# Fitting a helical minibinder to a DUF4783 sheet

Let's begin with a histidine, a ring that can both pack and hydrogen-bond. It stands among tyrosines and arginines on the strands of our target, a DUF4783 domain-containing protein from Aureispira.

Here is the target: MKTLLLLLVATTLYGQPDFKSVISAIKAGNTAGIGAYMDANVEVTVGDKDGIYAKSKAISVVSDFFKEHIPSNCSLVHSGAARDEASYYCIGNLSAKGAQYRVYIFFKKVGGTYLIQEMRFEKE

And here is our starting minibinder, 65 residues long: DEEETEDEVNRKIFKKAARLYSIAKKRPGVSSELLEALFSGLENDADSLKAVDEIFDKAIEIILQ

Predicted starting complex, target first:
């Protein structure tokens, strides 16, 4: 059991972002879990507000959004890489308090790990 | 060309992909297979800021035909 879990964690370090873990953390409203994948500075867009924040403030911004719009589901729609595979993105659907949001997350490889550079939550 | 970075091109690809999805989901008759092919074009063939625009415009023409 435990060795299988360790293999899954190791594969995320070698190839691409852990899209599923980030999407799962969003679904759960687990902003600390999302923060584990953030770079030192992250651009966050919520509705019409857009800003570049240090990680701790970015976590707060997302947490405040989730307080007003409690997630009930989040699913991965698409993920892709640019040609050089140093950058990845994903598009997700978030259901929160009866409204639907498109979630867009940009990752970049930093020191061997893919870290969130940008998160966008847009009401559909 | 001379001031274009891979990061700038990649960010533009990803912004255009998100916009493509937003437009495509509102169009009846856009299959998931077509949409994935259009994403692939943006991701794999766009090697400059200009190419991103050109590929995106073609994708929009296909969706709106």
């Amino acid at each position: 059991m435990k060795t299988l879990l360790l293999l899954l964690v190791a594969t995320t370090l070698y190839g691409q972002p852990d899209f599923k873990s980030v999407i799962s953390a969003i679904k759960a409203g687990n902003t600390a879990g999302i923060g584990a994948y953030m770079d030192a500075n992250v651009e966050v867009t919520v509705g019409d507000k857009d800003g570049i924040y240090a990680k701790s403030k970015a976590i707060s911004v997302v947490s405040d959004f989730f307080k007003e719009h409690i997630p009930s589901n989040c699913s991965l729609v698409h993920s892709g890489a640019a040609r050089d595979e140093a950058s990845y993105y994903c598009i997700g659907n978030l259901s929160a308090k009866g409204a639907q949001y498109r979630v867009y997350i940009f990752f970049k490889k930093v020191g061997g790990t893919y870290l969130i550079q940008e998160m966008r939550f847009e009401k559909e | 060309d001379e001031e274009e970075t891979e990061d700038e091109v990649n960010r533009k690809i990803f912004k255009k992909a998100a916009r493509l999805y937003s437009i495509a989901k509102k169009r009846p008759g856009v299959s998931s297979e077509l949409l994935e092919a259009l994403f692939s074009g943006l991701e794999n063939d766009a090697d400059s800021l200009k190419a991103v625009d050109e590929i995106f415009d073609k994708a929009i023409e296909i969706i709106l035909q």

Every structure and binding outcome I describe is a computer prediction, with nothing measured. A script picks the substitutions, and each mutant is compared with the baseline, the best design so far. Substitutions carry forward only when I say the baseline changes.

## Two helices across the strands

We start with E6K+R11Y+F39G, whose complex is predicted to be far weaker than the baseline's. Binder Glu6 sits near a like charge, target Asp84, but Arg11 forms a salt bridge with target Glu118, and Phe39 covers target His78 and Ile91. The mutant has no reliable placement, perhaps because it gives up that bridge and that ring.

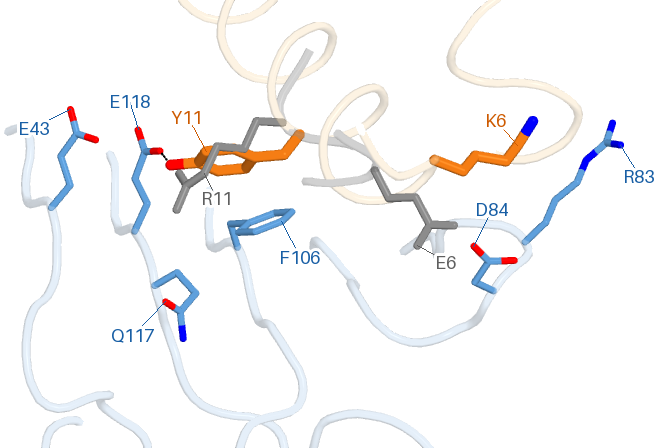
R11Y and E6K near target Asp84, Phe106 and Glu118, with old side chains gray, new ones orange and target residues blue. Throughout, dashed lines are the polar contacts of just the one model drawn; a bond that most other predictions lack is treated as absent in the text.

E36D is expected to lower affinity sharply. Binder Glu36, on the second helix, hydrogen-bonds to our histidine, target His78. Aspartate keeps the charge but is one carbon shorter, and the docking becomes uncertain, so reach probably matters.

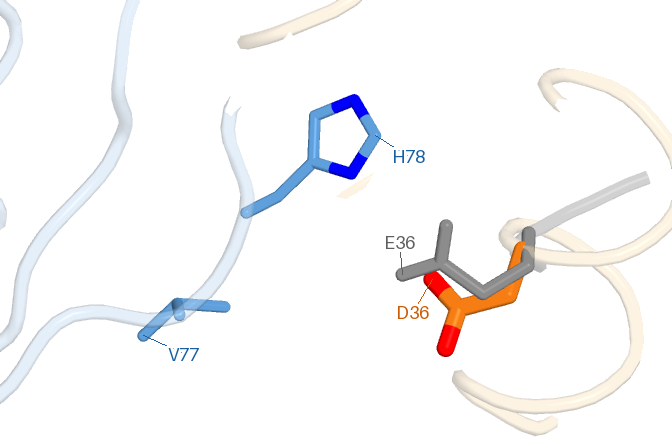
E36D, laid onto the earlier design's pose, beside target Val77 and His78.

With N10S+Y21I, the binder's predicted hold loosens greatly, leaving no trustworthy arrangement. On the first helix, Asn10 normally hydrogen-bonds to target Ser87, while Tyr21 lies against target Val77, Ile91 and Arg102. Either smaller replacement might fall short.

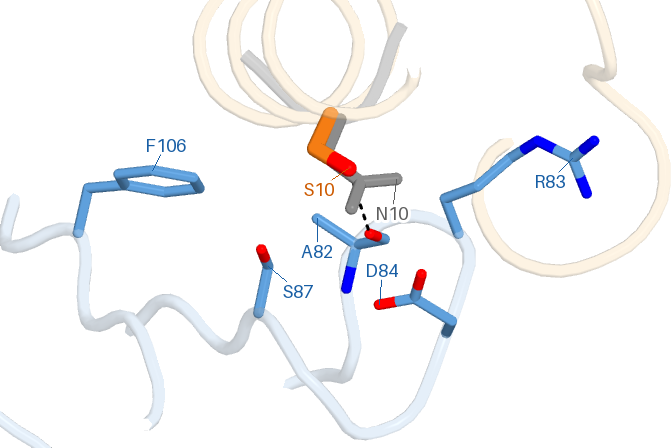
N10S beside target Ala82 and Ser87.

The D7A+N10A+A46E complex is also computed to be much weaker, with its geometry unresolved. Alanines cannot supply binder Asp7's salt bridge to target Lys108 or Asn10's hydrogen bond, a plausible cost. Ala46, in a binder loop, only grazes target Arg83 beforehand.

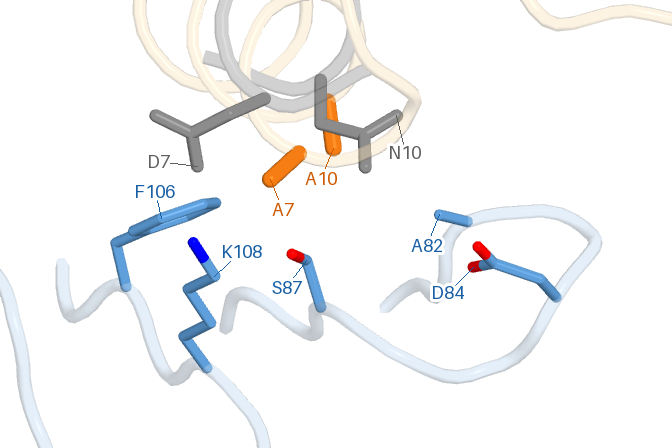
N10A and D7A near target Ser87 and Lys108.

## The patch around target His78 and Arg102, and the binder's tip

S22A+F39L is expected to raise affinity, and it becomes the baseline. Binder position 22 gives up its hydrogen bond to target Arg102, and Leu39 keeps contact with target His78 but leaves Ile91. These losses don't explain the gain. Alanine's preference for helices may help, but we cannot separate the two substitutions.

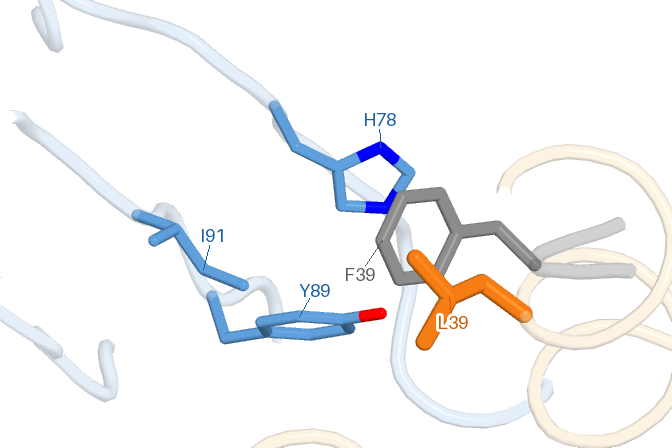
F39L beside target His78, Tyr89 and Ile91.

With D1S, the predicted hold stays about the same, so we keep the baseline. Neither residue at the binder's tip makes lasting contact with the target.

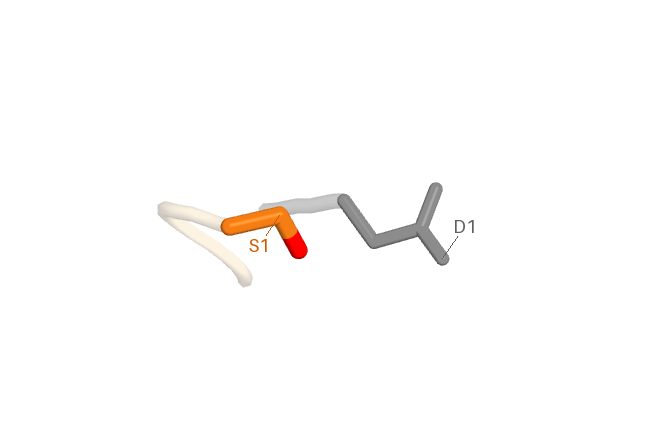
D1S, with no target residue close enough to draw.

The Y21A+L39K mutant is predicted to bind far less tightly, and it cannot be placed reliably. Alanine removes the ring lying against target Ile91 and Arg102, while lysine brings charge where leucine meets target His78. Both changes plausibly spoil packing.

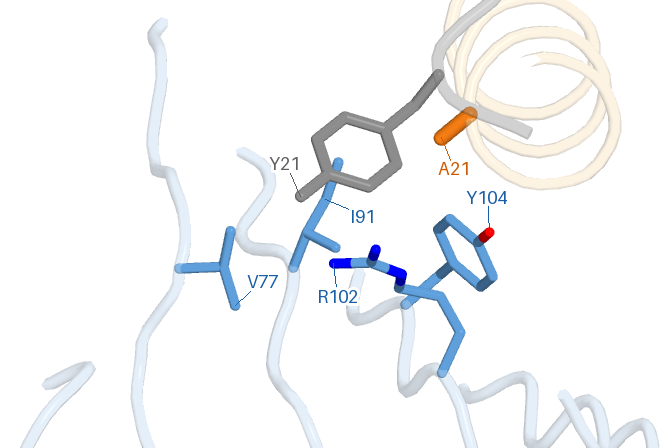
Y21A near target Ile91, Arg102 and Tyr104.

## The second helix's glutamates and the first helix's face

E36K+E43H is expected to cut affinity substantially. Binder Glu36 and Glu43 both hydrogen-bond to target His78, and the latter also to Tyr89. Afterwards, Lys36 hardly reaches the histidine, and His43 bonds instead to the backbone of target Ala81, apparently a poor exchange.

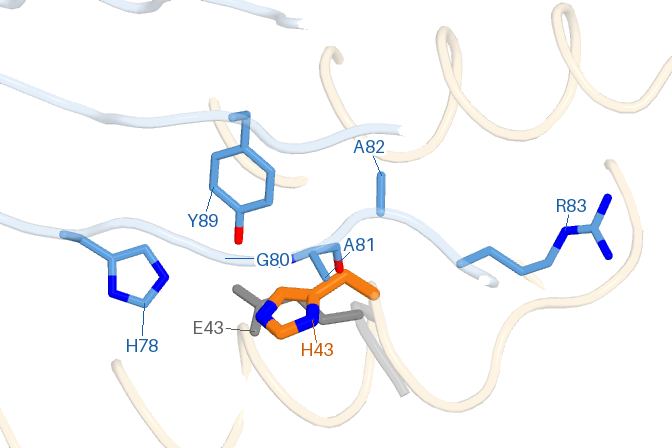
Binder E43H among target His78, Ala81 and Tyr89.

Given D7S+K15P+A18L, the modelled hold loosens drastically, and no dependable complex emerges. The binder loses the charges that pair with target Lys108 and Glu118. Proline may also disrupt the first helix, and leucine may crowd target Tyr104, where Ala18 fits closely.

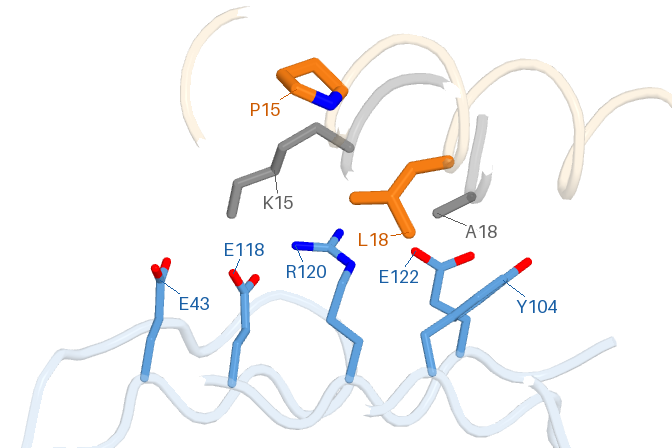
K15P and A18L, laid onto the earlier design's pose, near target Tyr104 and Glu118.

The E36V+E43K complex is predicted to be much weaker. Binder Val36 merely brushes target His78, and Lys43 rests against target Ala81. The glutamates' hydrogen bonds disappear, and new contacts along the first helix seem unable to compensate.

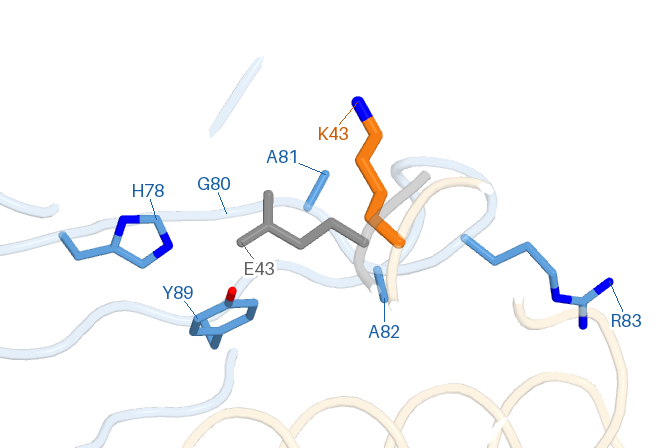
Binder E43K among target His78, Ala81 and Tyr89.

E43D+A46D is expected to lower affinity steeply. Binder Asp43 still hydrogen-bonds to target His78 and Tyr89, though the backbone bond to target Arg83 goes, and position 46 stays peripheral. That lost bond or the added charge may matter, but the contacts don't readily explain so large a drop.

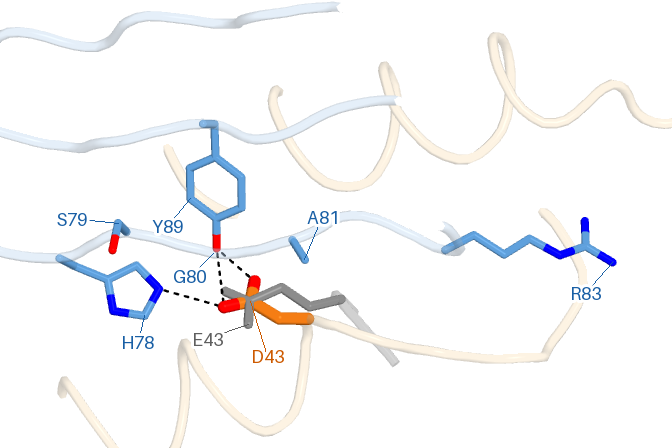
Binder E43D beside target His78, Arg83 and Tyr89.

## The aromatic floor

With N10Y+A18G+D47S, the predicted hold is far looser and the binder's position unclear. Tyrosine may be too bulky where Asn10 nestles against target Ala82 and Ser87, and glycine removes the methyl touching target Tyr104. Binder Asp47 has only a glancing contact with target Arg83 to lose.

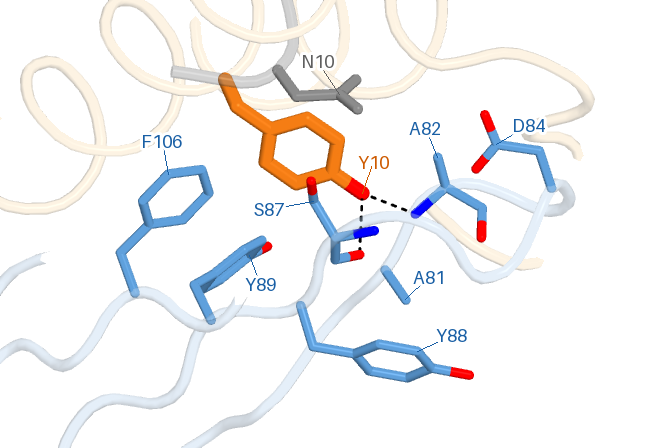
N10Y near target Ala82, Ser87 and Phe106.

The E6A+F14I+A18G mutant is computed to bind much less tightly. Binder Phe14 spreads across target Tyr89, Tyr104, Ile105, Phe106, Glu118 and Arg120, whereas isoleucine reaches only Tyr89 and Phe106. That looks costly, but Glu6's salt bridge to target Arg83 and Ala18's packing go too, so the blame may be shared.

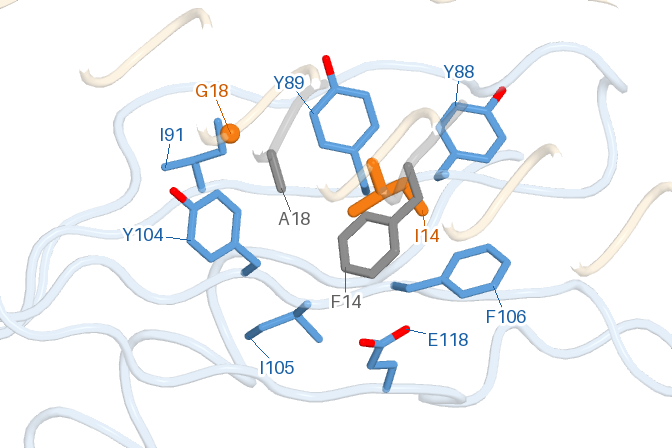
F14I and A18G over target Tyr89, Tyr104 and Phe106.

I13Y+Y21E is expected to reduce affinity greatly. Binder Tyr13 adds contact with target Tyr89, and Glu21 gains a salt bridge to target Arg102 and a hydrogen bond to Tyr104. Meanwhile, binder Glu43 loses its bonds to target His78, Arg83 and Tyr89. Local gains, it seems, can be outweighed on the other helix.

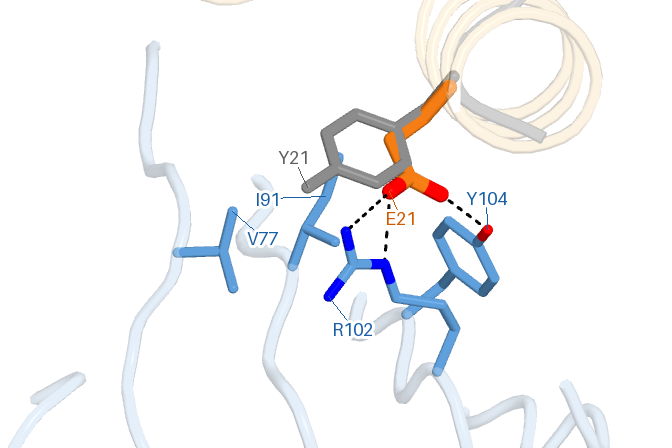
Y21E beside target Ile91, Arg102 and Tyr104.

## The charged edge at target Glu118

With K15R+A46E, the computed hold loosens considerably. Arg15 keeps lysine's salt bridge to target Glu118 and adds one to the target's own Glu43, but remains near positive target Arg120. Binder Glu46 settles against target Arg83. Binder Phe14 loses touch with target Ile105 and Glu118, a shift that may contribute.

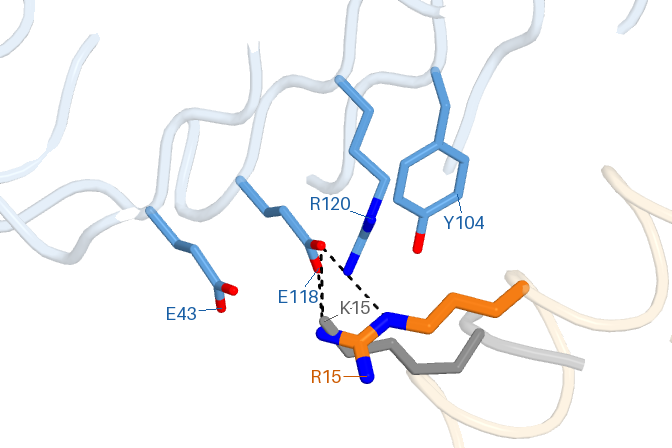
K15R among target Glu43, Glu118 and Arg120.

The K15H complex is predicted to be tighter, and this mutant becomes the baseline. Histidine replaces the salt bridge with a hydrogen bond and packing against target Glu118, while binder Arg11 gains a bridge to target Glu43. Being mostly neutral, histidine probably engages the acid without repelling target Arg120.

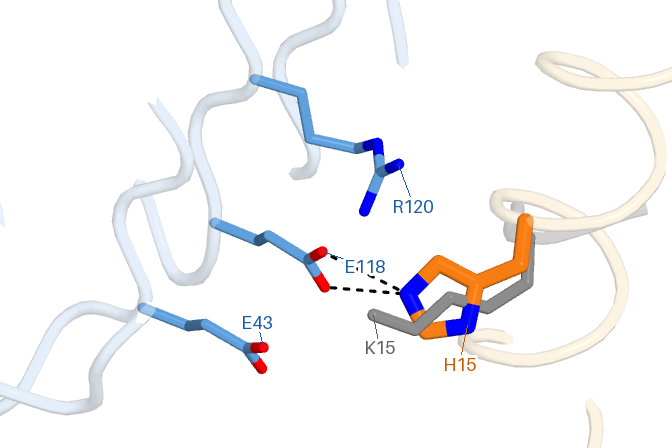
K15H among target Glu43, Glu118 and Arg120.

H15R+Y21W is expected to lower affinity markedly. Arginine pairs with target Glu43 and Glu118 but restores positive charge beside Arg120. Tryptophan keeps target Ile91 and trades Arg102 for Val77 and His78. Either change could be responsible.

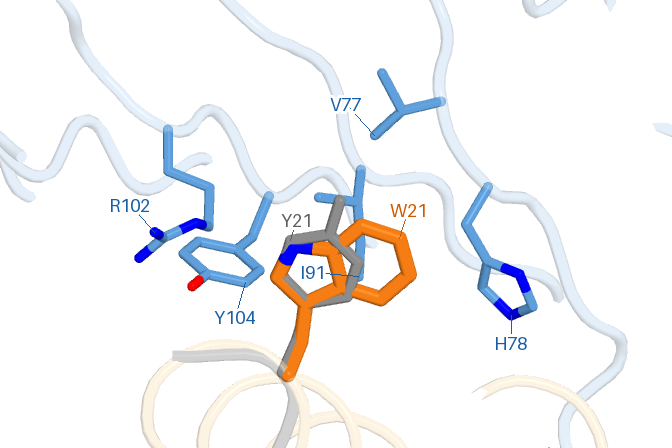
Y21W near target Val77, His78, Ile91 and Arg102.

## The loop around target Asp84

Provided E6Q+N44Q+L49K is present, the binder's hold is predicted to tighten, and we have a new baseline. Gln6 gives up the bridge to target Arg83 but removes a negative charge near Asp84. Gln44 hydrogen-bonds to the backbone of target Ala81, where asparagine has no stable contact, and position 49 stays off the interface. Either glutamine may help, though no substitution here is tested alone.

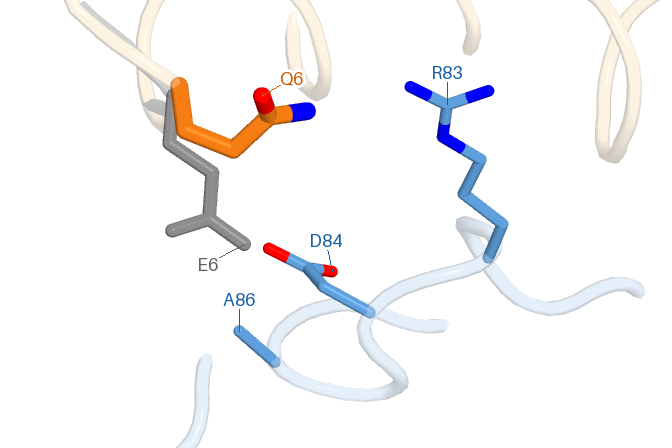
E6Q beside target Arg83, Asp84 and Ala86.

## The whole interface

Our best design carries E6Q+K15H+S22A+F39L+N44Q+L49K. It is predicted to bind far better than the start, with a confidently modelled interface.

Here is its sequence: DEEETQDEVNRKIFHKAARLYAIAKKRPGVSSELLEALLSGLEQDADSKKAVDEIFDKAIEIILQ

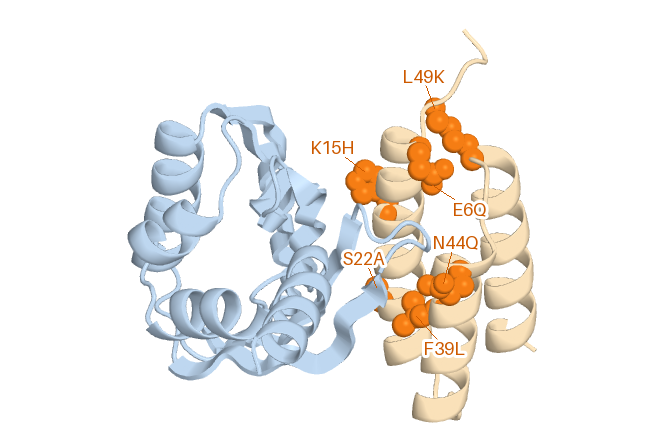
The final complex, with the target pale blue, the binder pale orange and side chains that differ from the start as orange spheres.

So what does this target want? On the binder's first helix, the predictions favor phenylalanine at 14 across the aromatic floor, a small alanine at 18 against target Tyr104, and tyrosine at 21 over target Ile91 and Arg102. Around them, they favor Asp7 and Arg11 for salt bridges, a compact polar Asn10, and histidine at 15, where the target's opposite charges sit together.

On the second helix, they favor full-length glutamates at 36 and 43 around target His78, with leucine at 39 between them. Neutral glutamines at 6 and 44 appear to suit the target's loop and its approach.

Most substitutions come in groups, so the clearest single warning is against shortening binder Glu36. More tentatively, the predictions disfavor replacing binder Glu43, shrinking the rings at 14 and 21, placing arginine at 15, and putting glycine or proline into the contacting helices.